Student: The target is a PKD domain-containing protein from Tessaracoccus, with this sequence: MARRLLASIEFQSPEMGMFPKGDSLQHMGLVGWNMWLWAAPSSQLQWGPVTDSISESGITVTLTAEVDSMEWDMGDGTTISCGKGRAWSQQVTGGRNVPSPECGHVYSGDGRYTVTATSNWDVEWSGGGQSGSLPFTLSRDAAVVVGEMQSVNR

The starting design is a minibinder of 81 residues: RTEDYVVEVTVDYDLDALNTVELILAVRLPDGELLVLKGVTVDAAELKKNGGRKVITAERPTGVPVTEDNLVIIIIGAEPR

Predicted complex (target, then binder):
């Protein structure tokens, strides 16, 4: 019953927050610059907490699900474990190269990377005199282009 | 607006390790975003034959001040494809 209840819930990955976003040449990442990472959930199905119940044959199973962490595979051999992180803002950084206070990365090489964000969901359930844990993950990815900036020679 | 930038770039990369090089001439804006003026993809072997040098011609943008301090070249070395 708990596994069927869990499977009935349409959990979703949150939006991947990244600055620079790296999705175009206009917004590309730069070698040696701090990239800021964050999750931008728009509902509780993206981060929790979610509580739901199902009843069959006089037995009620209740479950609670919540994201415990987000793991970021940066595509360059680095994996980072974070909470929600902090959204980048012009007002906080003044456009300068400053590290994220919560979740960030610095690429050491130019290239095109696949960044994968994986939500680690912690799920607890109980009912019918039993209880348990059913953790699971959801992933999404984005392509990131990173270049190396140099002065123009004449 | 008919006046172009003609810029010679010297690429200081290990060109033997690369198949292609993307060169992007851009203006770095005050908010940190890039205004791309021109992008070219060059064979690394051909770039090496030219001593790592490439001439890029791009149109001068209108409405955006361009200085020696904000005109940049961005280099992306590509793996073999």
């Amino acid at each position: 019953m708990a596994r069927r209840l869990l499977a009935s819930i349409e959990f979703q990955s949150p939006e991947m927050g990244m600055f620079p976003k790296g999705d175009s040449l206009q917004h590309m990442g730069l070698v040696g610059w701090n990239m800021w990472l964050w999750a931008a959930p728009s509902s509780q199905l993206q981060w929790g907490p979610v509580t739901d119940s199902i009843s069959e044959s006089g037995i009620t199973v209740t479950l609670t699900a919540e994201v415990d962490s987000m793991e970021w595979d940066m595509g360059d051999g680095t994996t980072i474990s974070c909470g929600k992180g902090r959204a980048w803002s012009q007002q906080v950084t003044g456009g300068r190269n400053v590290p994220s206070p919560e979740c960030g990365h610095v690429y050491s090489g130019d290239g095109r990377y696949t960044v994968t964000a994986t939500s680690n969901w912690d799920v607890e359930w109980s009912g019918g005199g039993q209880s348990g844990s059913l953790p699971f993950t959801l992933s999404r990815d984005a392509a990131v282009v990173v270049g190396e900036m140099q002065s123009v020679n004449r | 607006r008919t006046e172009d930038y003609v810029v010679e770039v010297t690429v200081d990369y290990d060109l033997d390790a690369l198949n292609t090089v993307e060169l992007i001439l851009a203006v770095r804006l005050p908010d940190g975003e890039l205004l791309v003026l021109k992008g070219v993809t060059v064979d690394a072997a051909e770039l090496k034959k030219n001593g790592g040098r490439k001439v890029i011609t791009a149109e001068r943008p209108t409405g955006v001040p361009v200085t020696e301090d904000n005109l940049v070249i961005i280099i992306i070395g590509a793996e073999p494809r």

How does it sit on the target?

Tutor: Every structure and binding effect here is computed, not measured. The binder's fifth strand pairs with a target strand, the backbones of Ile73 and Ile75 hydrogen bonding to target Gln150 and Glu148. Along that binder strand, Leu71, Val72, Ile74 and Ile76 cover a largely nonpolar surface formed by target Val152, Met149, Gly147 and Met28. From the third strand, binder Leu34 makes a backbone bond to Gln26 in a target loop. From the second, binder Arg28 rests against target Trp33 and Met149, and binder Glu22 forms a salt bridge with target Arg112.

Student: What does G77R do?

Tutor: The modelled interface stays about the same, so the edit is not kept. Gly77, on the fifth strand, bonds to target Asp110 through its backbone. Arginine could in principle do likewise, but this variant's placement is too uncertain to tell.

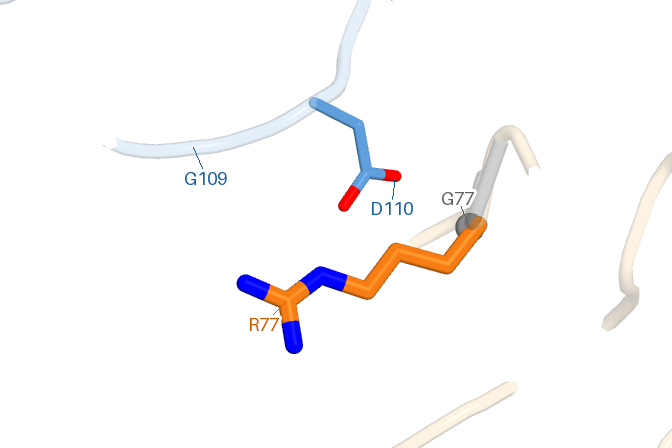
G77R beside target Gly109 and Asp110, with the old side chain gray, the new one orange and the target's residues blue. Here and below, any dashes link polar atoms that lie close in one sampled model; a bond that most other predictions lack is treated as absent in the text.

Student: And V72G?

Tutor: Again there is little change, and the starting design stays. Glycine removes the side chain that lies against target Met149, but without a dependable structure the contacts cannot explain why that costs so little.

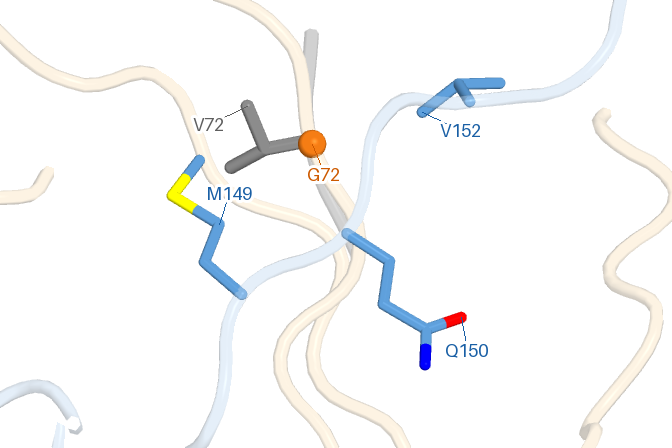
V72G near target Met149, Gln150 and Val152.

Student: How does I74F fare?

Tutor: The modelled interface deteriorates. Ile74 sits among target Met28, Gly147 and Met149. An aromatic ring may be too bulky there, although the variant cannot be placed reliably.

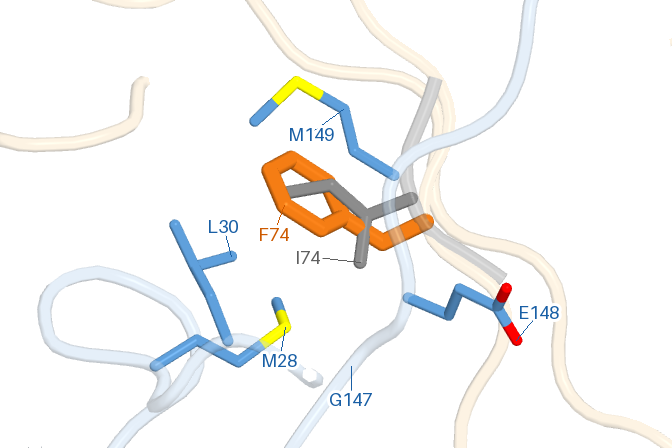
I74F among target Met28, Leu30, Gly147 and Met149.

Student: What about L71F?

Tutor: This edit makes the modelled interface deteriorate too. Leu71 leans on target Val152. Where the ring would go is unresolved, so the cause remains open.

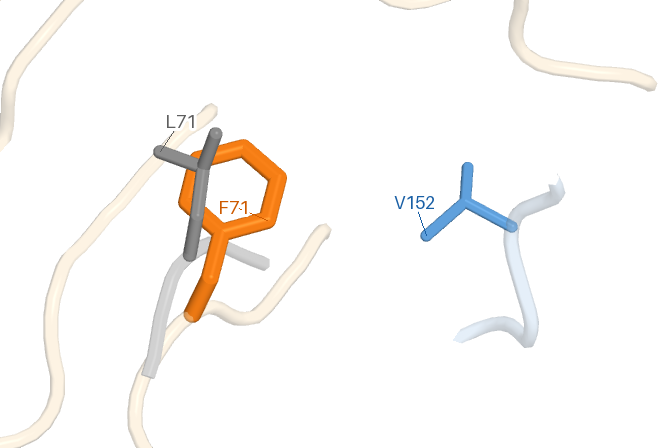
L71F next to target Val152.

Student: What happens with R28H?

Tutor: The modelled interface improves greatly, making this the best design so far. Histidine touches target Trp33 and Met149, just as arginine does. A compact, mostly neutral ring plausibly suits those nonpolar neighbors better than a long, charged chain. Elsewhere, the backbones of binder Pro30 and Leu71 gain hydrogen bonds to target Gln90 and Val152, while binder Tyr13 and Ile73 lose some packing.

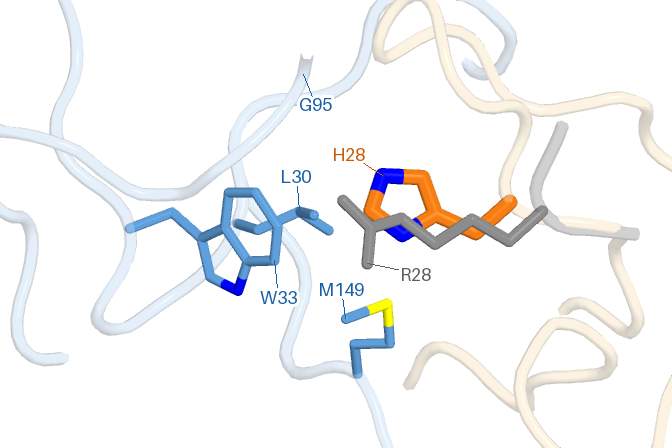
R28H with target Leu30, Trp33, Gly95 and Met149.

Student: With His28 carried forward, what does I74K do?

Tutor: It causes a large deterioration, and no trustworthy arrangement emerges. Lysine probably brings a charge into the space by target Met28 and Met149 that isoleucine fills with hydrocarbon. Taking a charge out of water is costly unless a partner compensates.

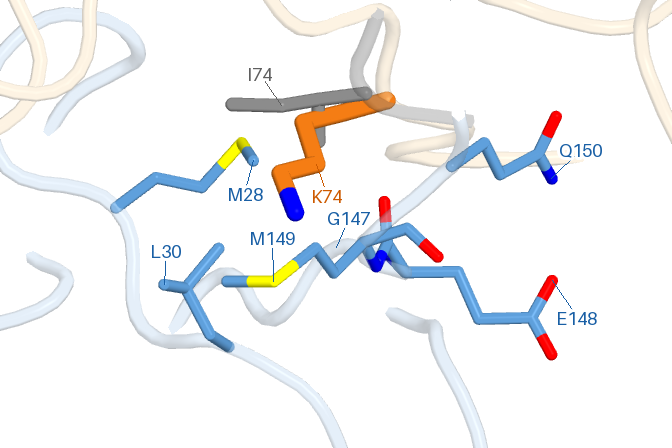
I74K among target Met28, Leu30, Gly147 and Met149.

Student: And V72S+I75Y?

Tutor: The modelled interface deteriorates sharply. Serine puts a polar group where Val72 meets target Met149, and tyrosine adds bulk where Ile75 lies against target Gln150. Either might disturb the strand pairing, but the new contacts are uncertain and the two effects cannot be separated.

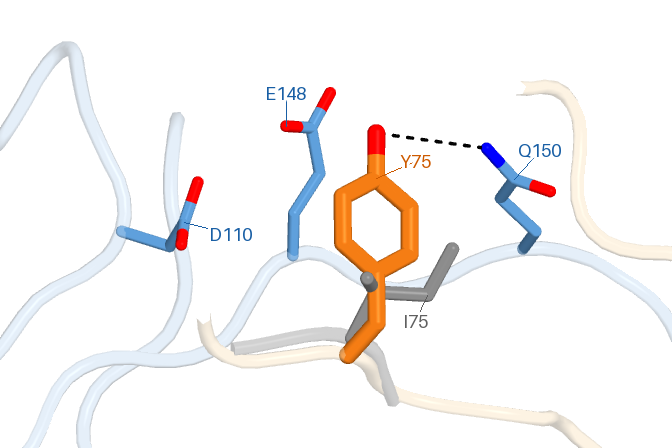
I75Y near target Asp110, Glu148 and Gln150.

Student: What comes of I76H?

Tutor: The modelled interface deteriorates. Ile76 contacts target Met28 and Gly147. Histidine keeps Met28, trades Gly147 for target Gly111 and Val145, and hydrogen bonds to the backbone of target Val146. However, packing shifts elsewhere: binder Leu34 leaves target Met28, and binder Glu22 also loses its salt bridge. Those losses may outweigh the local gain.

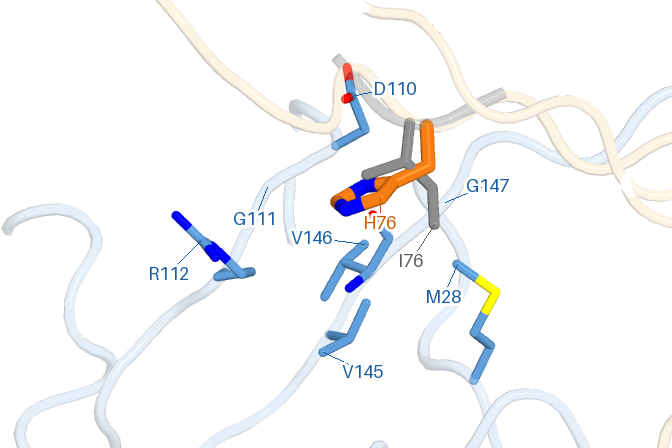
I76H with target Met28, Gly111, Val145 and Val146.

Student: How about I76Y at the same position?

Tutor: Here too the modelled interface deteriorates. Tyrosine reaches target Met28, Gly111 and Val145, and the same salt bridge and Leu34 contact disappear. That shared pattern suggests a ring here fits only by unsettling its neighbors.

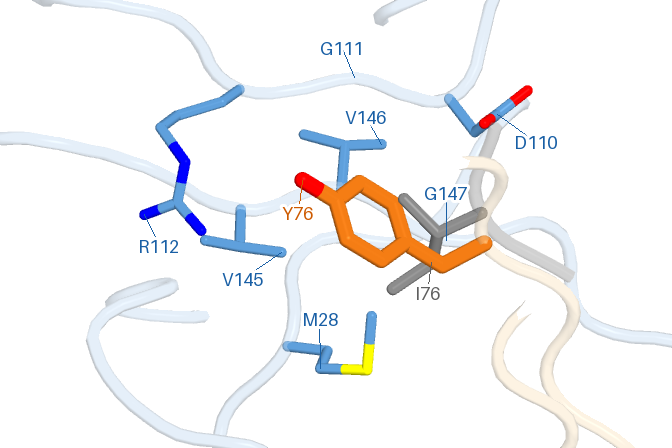
I76Y with target Met28, Gly111, Arg112 and Val145.

Student: What is the effect of P30K?

Tutor: It brings a deterioration in the modelled interface. The backbone bond from this binder loop to target Gln90 survives, so the contacts offer no explanation. Proline's rigidity may help hold the loop in shape.

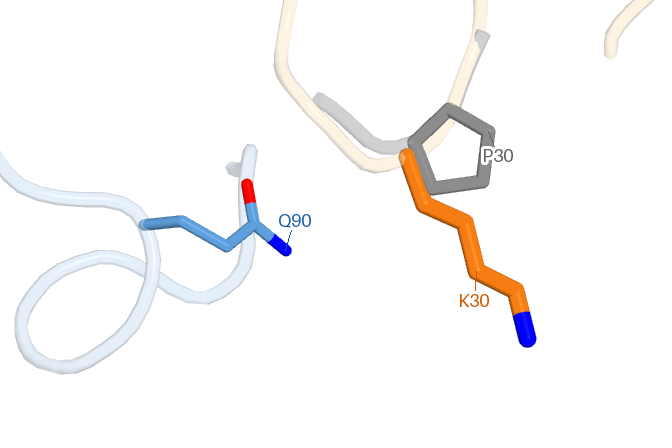
P30K beside target Gln90.

Student: And E33S+I73A?

Tutor: The modelled interface holds about level, and the pair is not kept. Serine gives up the hydrogen bond and packing between Glu33 and target His27, while Ala73 preserves the backbone bond to target Gln150. Binder Glu8 and Thr10 gain backbone bonds to target Asn153 and Ser151, but binder Tyr13, Ile24 and His28 lose contacts. The gains and losses may cancel.

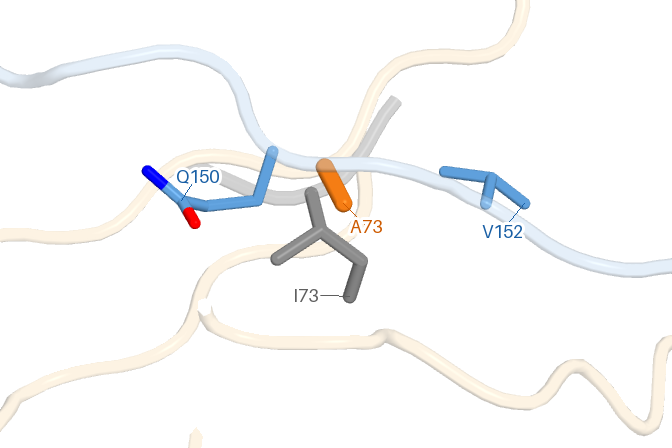
I73A near target Gln150 and Val152.

Student: What does L71F do now that His28 is present?

Tutor: This time it makes no real difference, so leucine stays. Phenylalanine keeps both the backbone bond and the packing with target Val152. Since the same edit harms the starting design, its effect evidently depends on the rest of the binder.

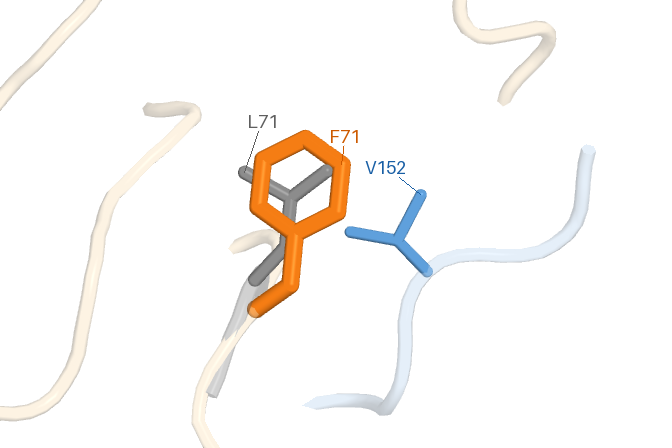
L71F alongside target Val152.

Student: How does L34F turn out?

Tutor: The modelled interface improves, and this becomes the best design so far. Phenylalanine retains leucine's backbone bond to target Gln26 and its contacts with Gln26 and Met28, then extends to target Leu30 and Met149. The ring seems to bridge nonpolar parts of the target's loop and strand, though binder Ile76 loses touch with Met28.

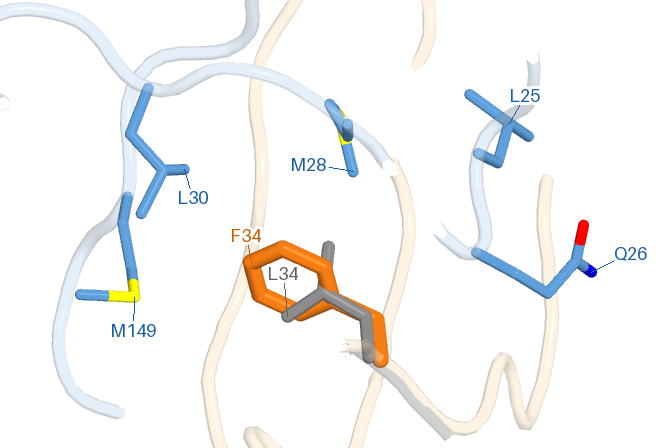
L34F among target Gln26, Met28, Leu30 and Met149.

Student: From there, what about F34E?

Tutor: The modelled interface deteriorates severely. Glutamate keeps the backbone bond to target Gln26 but none of the ring's packing. The bond alone appears insufficient, and a carboxylate is a poor match for methionine and leucine.

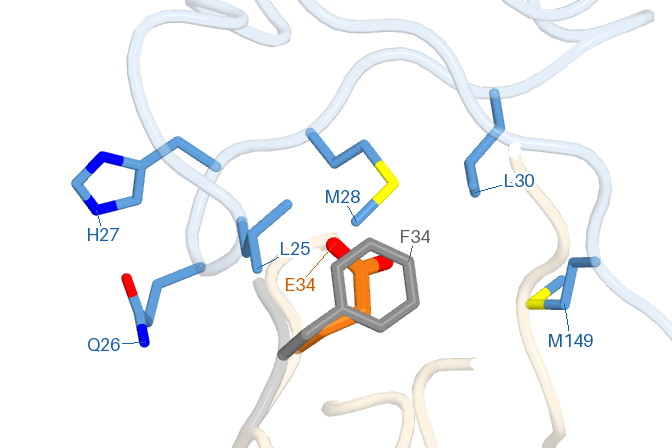
F34E among target Gln26, Met28, Leu30 and Met149.

Student: What follows from H28D+I76S?

Tutor: A large deterioration follows, leaving the binder's position in doubt. Aspartate puts a charge where His28 meets target Trp33 and Met149. Serine shrinks the nonpolar side chain lying over target Gly111 and Gly147. Both are plausible costs, but neither is isolated.

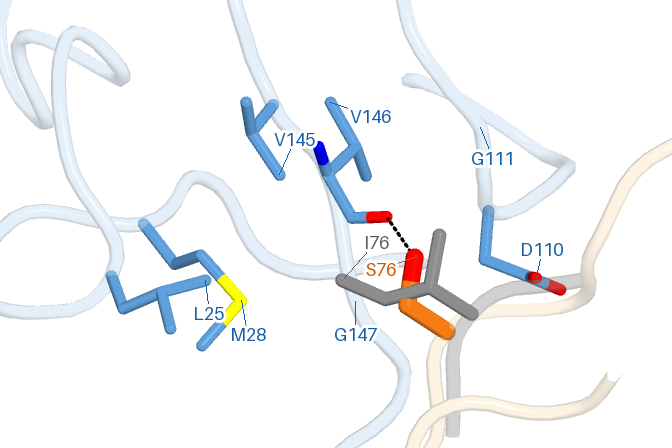
I76S with target Met28, Gly111, Val145 and Gly147.

Student: And V72D?

Tutor: The modelled interface deteriorates markedly. Aspartate still touches target Met149, as valine does, but binder His28 and Phe34 both lose that methionine. Glycine is tolerated here in the starting design, so the trouble is more likely the added charge than the missing valine.

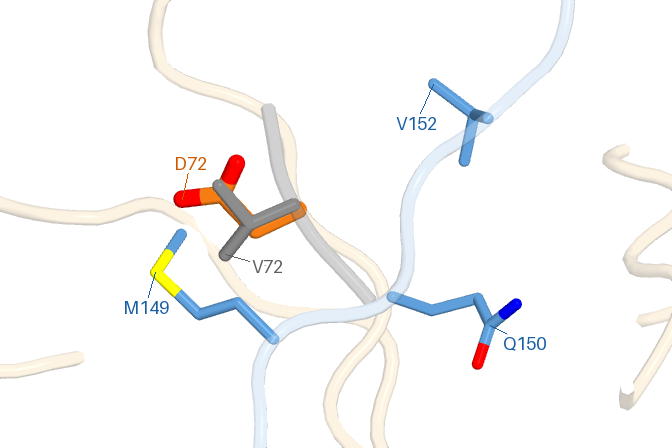
V72D near target Met149, Gln150 and Val152.

Student: What does T10S+E33S give?

Tutor: The modelled interface improves, and both edits join the best design so far. Thr10, in a binder loop, has no consistent contact, whereas Ser10 bonds through its backbone to target Gln150. Ser33 only grazes target Gln26 and His27, giving up glutamate's hydrogen bond. Binder Tyr13 also swaps a hydrogen bond to target Glu148 for packing. Neither edit can take the credit alone.

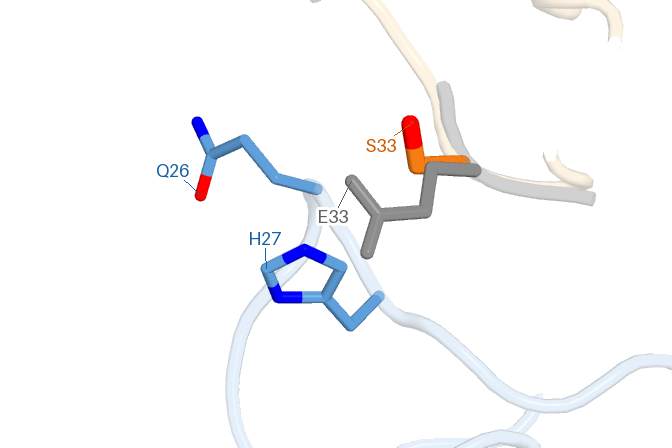
E33S beside target Gln26 and His27.

Student: How does L71D compare?

Tutor: The modelled interface deteriorates steeply, with no reliable placement for the variant. Leucine gives target Val152 a nonpolar partner, a role that a short, charged aspartate probably cannot fill.

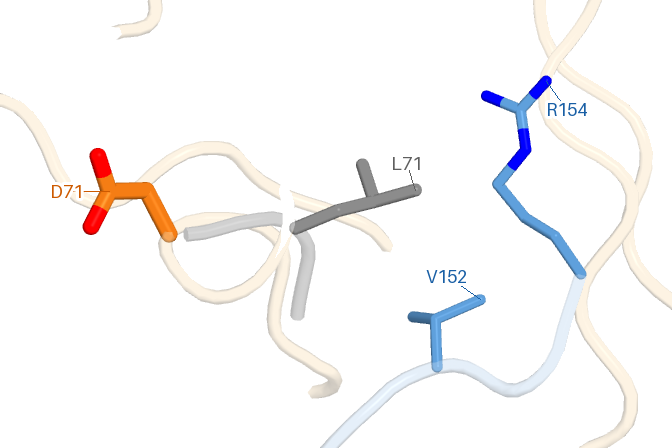
L71D, laid onto the earlier design's pose, near target Val152 and Arg154.

Student: And I73A by itself?

Tutor: With this edit the modelled interface improves, so it is kept. Alanine retains the backbone bond and packing with target Gln150 and also touches target Val152. On the binder's first strand, Val6 and Glu8 gain backbone bonds to target Asn153 and Ser151. A smaller side chain may let this end of the target strand settle closer. In exchange, binder Val7 loses target Val152, and binder His28 and Phe34 lose target Met149.

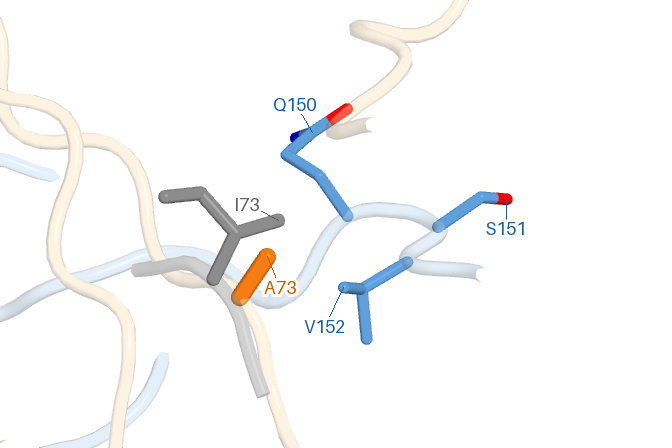
I73A with target Gln150, Ser151 and Val152.

Student: Which design is best overall?

Tutor: It is the variant carrying T10S+R28H+E33S+L34F+I73A. Its interface is predicted with confidence and improves greatly on the start. Its sequence is: RTEDYVVEVSVDYDLDALNTVELILAVHLPDGSFLVLKGVTVDAAELKKNGGRKVITAERPTGVPVTEDNLVAIIIGAEPR

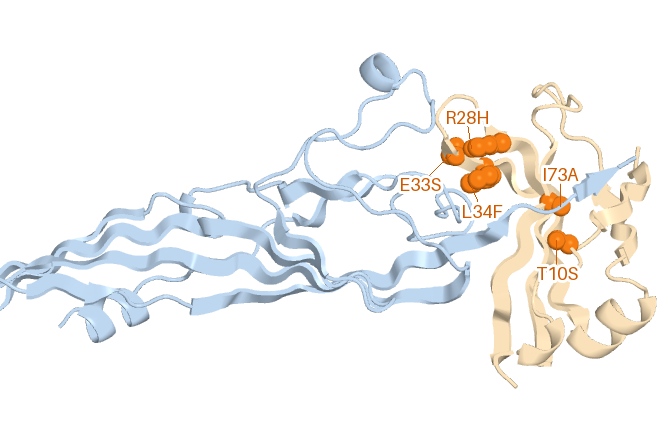
The whole final complex, with the target pale blue, the binder pale orange and the side chains that differ from the start as orange spheres.

Student: So what does this target want from a binder?

Tutor: The predictions favor backbone pairing along target Glu148 to Asn153, supplied by binder positions 73 and 75 and by 6 and 8. Around it they favor nonpolar binder side chains: leucine at 71 against target Val152, valine at 72 against target Met149, and isoleucine at 74 and 76. Position 34 does best with an aromatic ring reaching target Met28 and Leu30, and position 28 with a compact histidine beside target Trp33. A small alanine suits 73, at least once the other edits are in place.

At the edges, the favored binder keeps Pro30 by target Gln90, Glu22 paired with target Arg112, and Tyr13 and Gly77 bonded to target Asp110. Its serines at 10 and 33 are supported only as a pair.

Above all, the predictions disfavor charges at binder positions 34, 71, 72 and 74. They also argue against rings at 74 and 76, even where a ring adds contacts of its own.